# Designing an antibody Fv against a NUDIX domain-containing protein

How can an antibody cover a surface where greasy side chains lie among charged ones? This site on a NUDIX domain-containing protein from Bacillales mixes isoleucines and leucines with arginines and acidic residues across strands and helices. Burying hydrocarbon is generally favorable, but any polar group stripped of water needs a new partner.

Target sequence: MRNRGATVIIENGRVALIKRTKPHMTYYVFPGGGIESGETPEQAAIRETYEELGVNIRIQRLLKVLEQNGTQHFFLADIVGGNFGTGTGEEYTHTSIERGTYEPVWLDIDDLSSFEVRAREIVDIILS

Starting Fv: VH: QVQLVQSGAEVKKTGSSVKVSCKASGYFFKLSGMHWVRQAPGQALEWMGHFYPFDSDSKYNDKFKGRVTLTVDRSMSTAYMELSSLRSEDTAMYYCKTEYGTNSYWGQGTMVTVSS VL: DIVMTQSPDSLAVSLGERATINCKSSQSLFSSVQGVYLLTWYQQKPGQPPKLLIYWGSNRLSGVPDRFSGSGSGTDFTLTISSLQAEDVAVYYCQNDYKPPYTFGQGTKVEIK

The two are predicted to dock like this:
């Protein structure tokens, strides 16, 4: 259970996600991670998005706060630099069988309901 | 290709209202903010307000004292700006604007002329 | 409200010479969250909507010629056109992107001398 900052990035009808592949399941999460000591949720979202996707972002605004396994902050954001898929964070480079793999992907919004994407509440906002 | 196409020029009398439309395409309208900016002839640009379609969150420039109402029709990807109690000073070019990526995209402008 | 003040109101510059436009904000535009100054420069030619040149004080938008550069910090910002071209004749505006109302400077008209 952790407080987290995460991002919703939409370009060309697609949303940026992290594909998580474990031995028995595949699911998708929004880029993001735990808020470190002395960070705001926005700063955590910016830092984690760079680590996981390799991109620099501009936060537009808070989209939604979810209270589940800690407080999760989802921010609407735009890419303003970097190269998608070039992340170098510990999660990206430290994979194990138990933790699975992390792969940055673009998924078509029209297809989101066909994938196990977490958190579902954010998908509902995108699709509504 | 992001495109904002606005409704045509309007001629209005003082005391009436005008409603300008801005049809958007080429980006995800529902989650992006739409801004309205006006420019009187020979004058500077003036920010009027913005509106987010997904939760109807809005912010207005207090200069307009509640005379501005921003709305959207999500099914038509169209934003609207209504300005009430028109004065001659409201004669201006009205622009819609959205931000996508690093760029700012503007409609072609709608001239509103207010006369007594 | 953040007041944006540009100087000069107009300037005439010979082709190939440097044009310098100043913008001052009534308070800092620094975002500690983004680590940048939330200041935008626009170019507007007659009969056209504004076009973005510089975002975040100094970042040139892709496709904008290298002769355009933005600089500054705190409350003092500068747009520089290093070698003025005929197509650069326009009015230039700075805008506060820090907080609403997102105010503009009064504009600087640049002409060929």
């Amino acid at each position: 259970m952790r407080n987290r900052g995460a991002t919703v990035i939409i370009e060309n009808g697609r949303v940026a996600l992290i594909k998580r592949t474990k031995p028995h399941m595949t699911y998708y999460v929004f880029p993001g991670g735990g808020i470190e000591s002395g960070e705001t949720p926005e700063q955590a979202a910016i830092r984690e998005t760079y680590e996981e996707l390799g991109v620099n972002i501009r936060i537009q605004r808070l989209l939604k706060v979810l209270e589940q396994n800690g407080t999760q902050h989802f921010f609407l954001a735009d890419i303003v630099g970097g190269n998608f898929g070039t992340g170098t964070g510990e999660e990206y480079t430290h994979t194990s069988i138990e933790r699975g793999t992390y792969e940055p992907v673009w998924l078509d919004i029209d297809d989101l309901s066909s994938f196990e994407v977490r958190a579902r509440e954010i998908v509902d906002i995108i699709l509504s | 290709q992001v495109q904002l196409v606005q409704s045509g020029a309007e001629v209005k009398k003082t005391g009436s209202s005008v409603k300008v439309s801005c049809k958007a395409s080429g980006y995800f309208f529902k989650l992006s903010g739409m801004h309205w900016v006006r420019q009187a002839p020979g004058q500077a640009l003036e920010w009027m307000g913005h509106f987010y379609p997904f939760d109807s969150d809005s912010k207005y420039n207090d200069k307009f004292k509640g005379r501005v109402t921003l709305t959207v029709d999500r099914s038509m990807s169209t934003a609207y700006m209504e300005l009430s109690s028109l004065r001659s000073e409201d004669t201006a070019m009205y622009y819609c604007k959205t931000e996508y990526g690093t760029n700012s995209y503007w409609g072609q402008g709608t001239m509103v002329t207010v006369s007594s | 409200d953040i007041v944006m003040t540009q100087s000069p109101d107009s300037l005439a510059v010979s082709l190939g010479e440097r044009a310098t436009i100043n913008c001052k904000s009534s308070q800092s535009l620094f975002s500690s969250v983004q680590g940048v100054y939330l200041l935008t420069w626009y170019q507007q030619k007659p009969g056209q909507p504004p076009k973005l040149l510089i975002y975040w004080g100094s970042n040139r938008l892709s496709g904008v010629p290298d002769r355009f550069s933005g600089s500054g910090s705190g409350t003092d910002f500068t747009l520089t056109i290093s070698s003025l071209q005929a197509e650069d004749v326009a009015v230039y505006y700075c805008q506060n992107d820090y907080k609403p109302p997102y105010t503009f400077g009064q504009g600087t008209k640049v002409e060929i001398k």

All structures and outcomes here are computed predictions, with nothing measured in a laboratory. Binder residues carry the label VH or VL, and unlabelled residues belong to the target. Numbering is sequential along each chain, rather than following an antibody scheme. Each mutant is made from, and compared with, the template: the best design so far.

## VH E99Y

VH Glu99, in CDR-H3, only grazes target Arg58 and Gln60. What happens when tyrosine takes its place?

Result: The calculation strongly disfavors the mutant and finds no reliable pose. The ring may be too bulky, or the negative charge near Arg58 may matter despite the light contact.

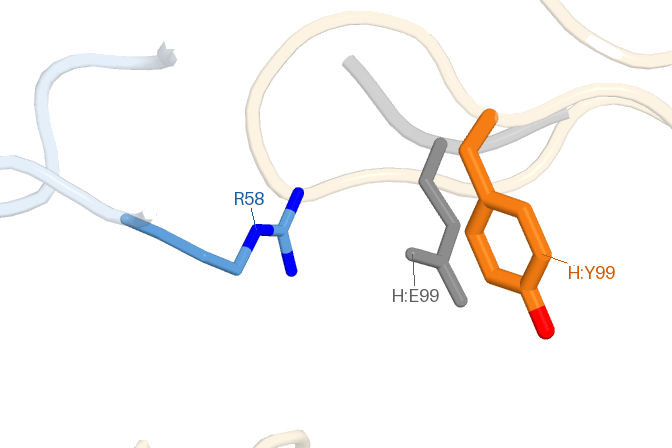
VH E99Y beside Arg58, with the old side chain gray, the new one orange and target residues blue. Throughout, dashed lines are the polar contacts of just the one model drawn; the description keeps to bonds found in a majority of the models.

## VH Y52D

VH Tyr52, in CDR-H2, rests against target Arg61. Would aspartate, with its opposite charge, suit that arginine better?

Result: It comes out far behind in the prediction, with the Fv's placement uncertain. A short carboxylate probably cannot replace the broad face that a ring offers arginine.

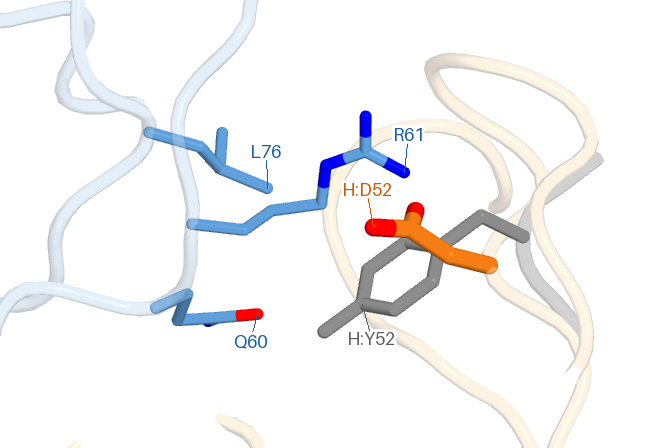
VH Y52D, overlaid on the template's pose, with Gln60, Arg61 and Leu76.

## VH F54R/E99I

VH Phe54 lies against target Arg61 and Leu63, while VH Glu99 skims Arg58 and Gln60. How do arginine and isoleucine fare in their places?

Result: The pair is heavily disfavored, and no dependable complex emerges. Adding a positive charge and removing a negative one near two target arginines could cause repulsion, though neither substitution is isolated.

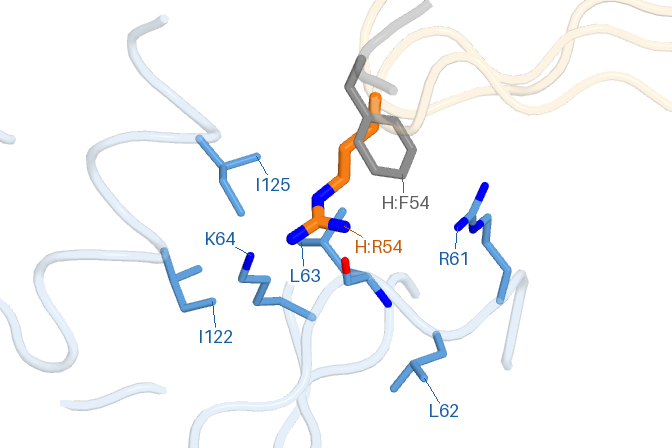
VH F54R, overlaid on the template's pose, with Arg61, Leu62, Leu63, Lys64, Ile122 and Ile125.

## VH L31I/VL V33F

VH Leu31 touches target Leu76, and VL Val33 touches Glu42. What follows from moving a branch on the first and making the second aromatic?

Result: The prediction puts this mutant far behind, without a trustworthy pose. Either new shape might fit poorly, but the contacts cannot say which.

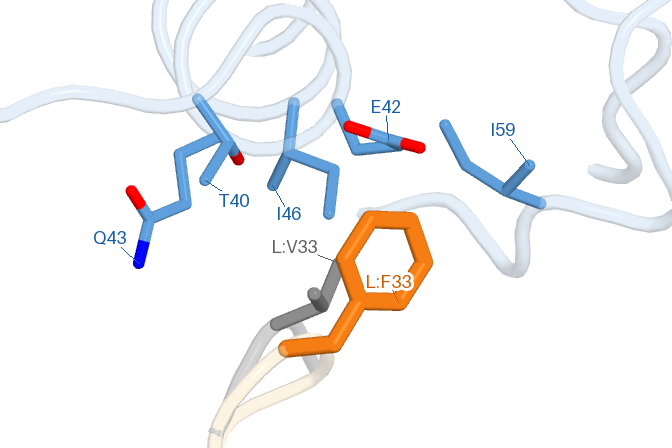
VL V33F with Thr40, Glu42, Gln43, Ile46 and Ile59.

## VH Y100D/VL Y55L

VH Tyr100 hydrogen-bonds to the backbone of target Asn12, and the framework residue VL Tyr55 brushes Val80. Do the smaller aspartate and leucine serve better?

Result: The calculation disfavors the pair. VH Asp100 bonds through its backbone to Arg58, and VL Leu55 settles against Val80. Other contacts shift, with VH Phe54 and VH Asp57 no longer packing against Arg61. Such losses, with that of the Asn12 bond, may outweigh the gains.

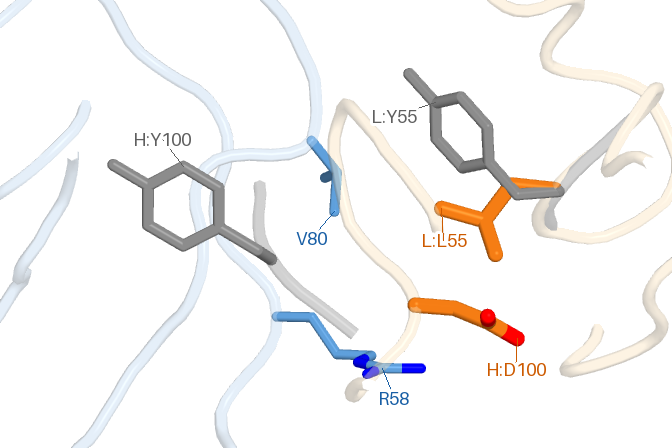
VH Y100D/VL Y55L with Arg58 and Val80, the template overlaid on the mutant's pose.

## VH Y52R

Arginine has a flat end that can stack on another arginine. Can it take over from VH Tyr52 against target Arg61?

Result: This mutant lands far behind in the prediction and cannot be placed with confidence. Like charges may repel, but since aspartate also fares badly, loss of the ring is the simpler explanation.

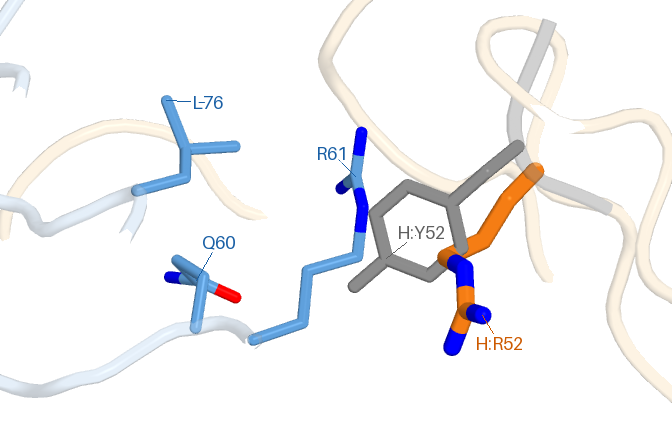
VH Y52R with Gln60, Arg61 and Leu76.

## VL Q34R

VL Gln34, in CDR-L1, hydrogen-bonds to the target backbone at Ile57 and Ile59. How does the longer arginine compare?

Result: It is strongly disfavored, leaving the pose unresolved. Glutamine's amide both donates and accepts hydrogen bonds, which likely suits this strand, whereas arginine's side chain only donates.

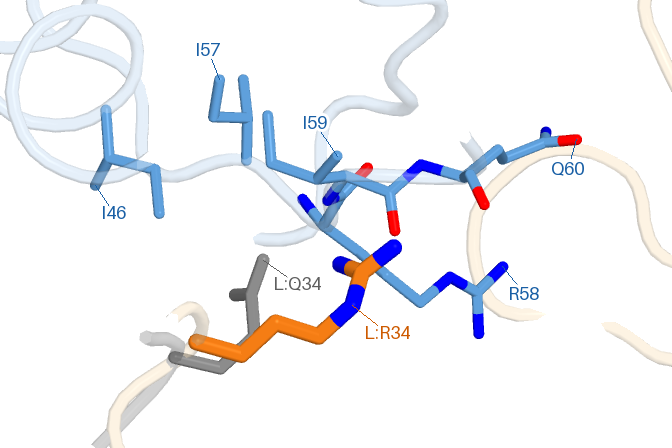
VL Q34R, overlaid on the template's pose, with Ile46, Ile57, Arg58, Ile59 and Gln60.

## VH G33A/F54Y

VH Gly33 scarcely reaches target Gln60, and VH Phe54 contacts Arg61 and Leu63. What comes of adding a methyl to the first and a hydroxyl to the second?

Result: The pair comes out ahead in the prediction and becomes the template. VH Tyr54 keeps Leu63 and trades Arg61 for Ile125, while VH Lys30 gains a hydrogen bond to Ser128. VH Ala33 makes no lasting contact but might stiffen its loop, so either substitution could be responsible.

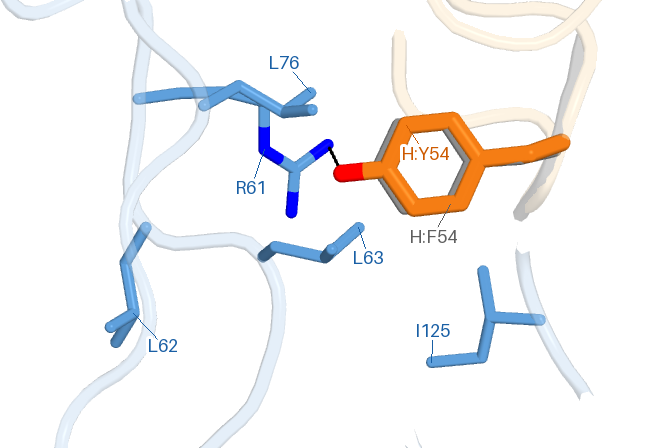
VH F54Y with Arg61, Leu62, Leu63, Leu76 and Ile125.

## VH Y54R/VL Y98L

VH Tyr54 now covers target Leu63 and Ile125, while VL Tyr98, in CDR-L3, has no consistent target contact. What do arginine and leucine do here?

Result: The calculation disfavors them by a wide margin and yields no convincing complex. Both mutants carrying VH Arg54 fare badly, suggesting that positive charge is unwelcome near Arg61, although each includes a second substitution.

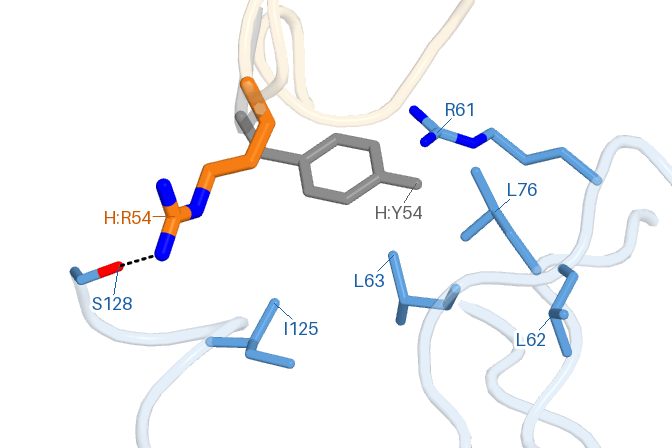
VH Y54R with Arg61, Leu62, Leu63, Leu76, Ile125 and Ser128.

## VH K30D/D55G

VH Lys30 hydrogen-bonds to target Ser128 and the backbone of Ile125, Ile126 and Ser128. VH Asp55 forms a salt bridge with Arg61. What if the first charge is reversed and the second removed?

Result: The mutant falls far behind in the prediction, its pose in doubt. Carbonyls at a helix's end generally prefer lysine to aspartate, and glycine cannot form the salt bridge. Either loss might suffice.

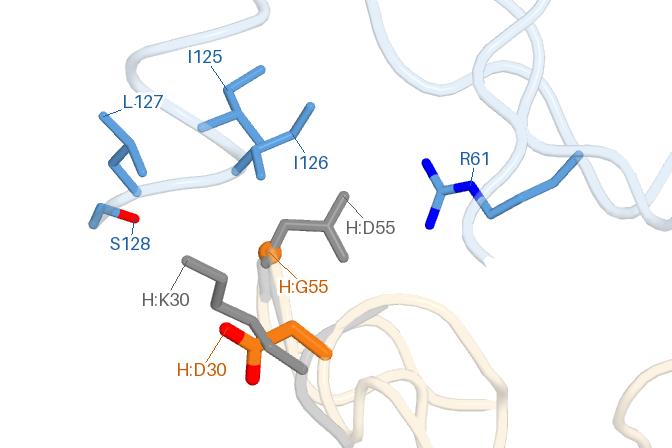
VH K30D/D55G, overlaid on the template's pose, with Arg61, Ile125, Ile126, Leu127 and Ser128.

## VH F28Y

VH Phe28, in CDR-H1, sits among target Ile10, Ile109 and Ile126. What does a hydroxyl do for this ring?

Result: The substitution is disfavored by the calculation. VH Tyr28 retains the packing and bonds to the Ile126 backbone, while VH Lys30 loses a hydrogen bond to Ser128. Burying a hydroxyl among isoleucines may cost more than the new bond repays.

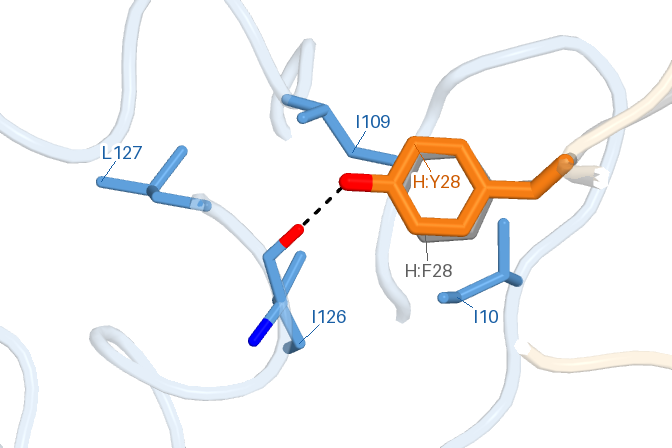
VH F28Y with Ile10, Ile109, Ile126 and Leu127.

## VH Y52E

Glutamate reaches farther than aspartate. How does it perform in place of VH Tyr52, next to target Arg61?

Result: It comes out far behind, with no credible pose predicted. Charged replacements of either sign now point to a preference for the aromatic ring.

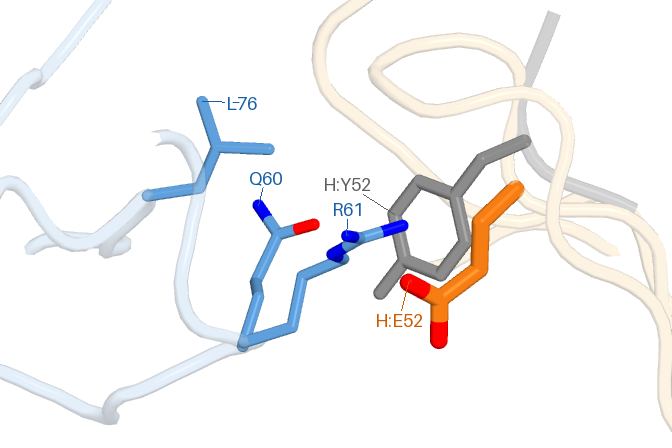
VH Y52E, overlaid on the template's pose, with Gln60, Arg61 and Leu76.

## VH S32Y

VH Ser32, in CDR-H1, makes only glancing contact with target Gln60. Is there room for a much larger tyrosine?

Result: The calculation favors it, and this mutant becomes the template. VH Tyr32 nestles against Gln60, Leu76 and Asp78 and hydrogen-bonds to Asp78, apparently filling spare space while satisfying its hydroxyl. The backbones of VH Glu99 and VH Gly101 gain bonds to Gln60 and Asp78, respectively. VH Tyr100 leaves Glu11 and Asn12 for the Ile10 backbone, and VH Tyr54 lets go of Leu63.

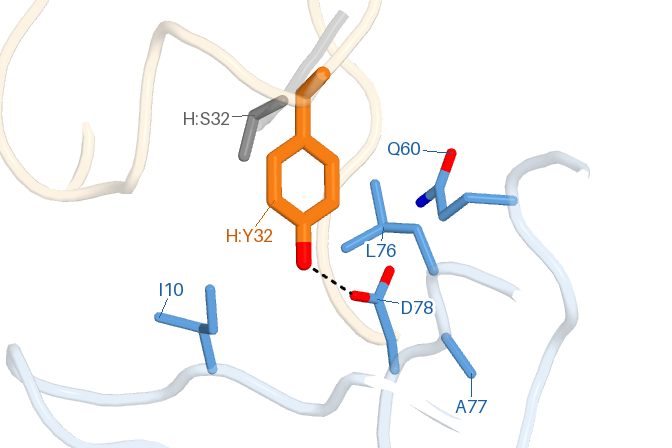
VH S32Y with Ile10, Gln60, Leu76, Ala77 and Asp78.

## VH N103G

VH Asn103, in CDR-H3, has no stable partner on the target. Does a flexible glycine change anything?

Result: The prediction is about level, so the template stays. VH Gly103 only brushes Arg58, suggesting that this position contributes little.

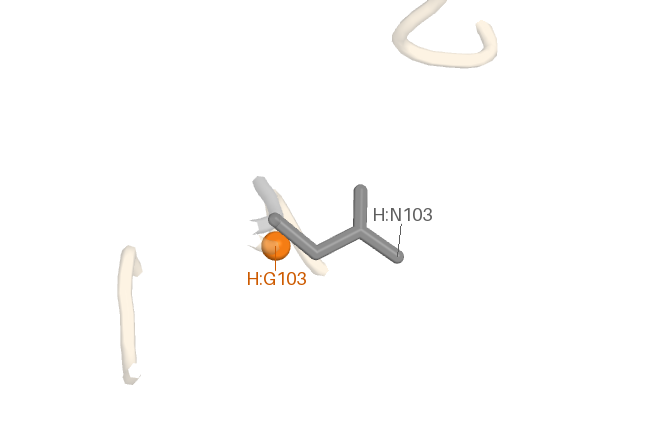
VH N103G, with no target residue near enough to draw.

## What this target wants

The best design carries VH S32Y/G33A/F54Y and comes out far ahead of the start, with a confidently predicted interface.

Final Fv: VH: QVQLVQSGAEVKKTGSSVKVSCKASGYFFKLYAMHWVRQAPGQALEWMGHFYPYDSDSKYNDKFKGRVTLTVDRSMSTAYMELSSLRSEDTAMYYCKTEYGTNSYWGQGTMVTVSS VL: DIVMTQSPDSLAVSLGERATINCKSSQSLFSSVQGVYLLTWYQQKPGQPPKLLIYWGSNRLSGVPDRFSGSGSGTDFTLTISSLQAEDVAVYYCQNDYKPPYTFGQGTKVEIK

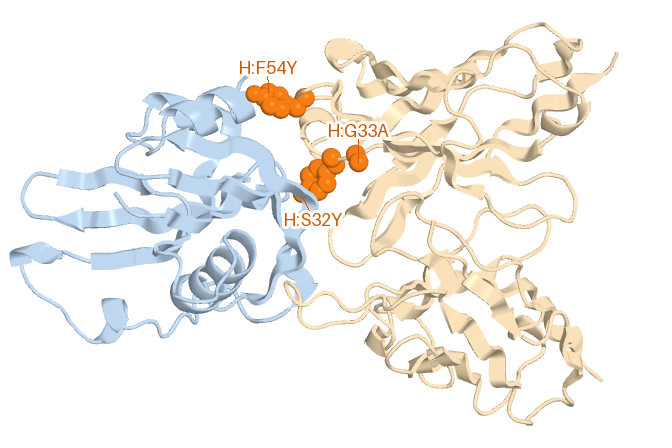
The final complex, with the target pale blue, the Fv pale orange and side chains that differ from the start as orange spheres.

The predictions favor hydrocarbon on the greasy patches: VH Phe28 among the isoleucines and VH Leu31 on Leu76. Tyrosine suits the mixed surfaces, with VH Tyr32 reaching Asp78, VH Tyr52 against Arg61, and VH Tyr54 (tested together with VH Ala33) on Ile125.

Polar partners complete the modelled interface. VH Asp55 and VH Asp57 pair with Arg61, and VH Glu99 now forms a salt bridge with Arg58, which VL Trp56 also covers. VH Lys30 holds the target's C-terminal backbone, and VL Gln34 bonds to a strand.

The calculations argue against charge at VH position 52, a hydroxyl on VH Phe28, tyrosine at VH position 99 and arginine at VL position 34. Less certainly, because the substitutions come in pairs, they also discourage arginine at VH position 54 and replacing VH Lys30 and VH Asp55.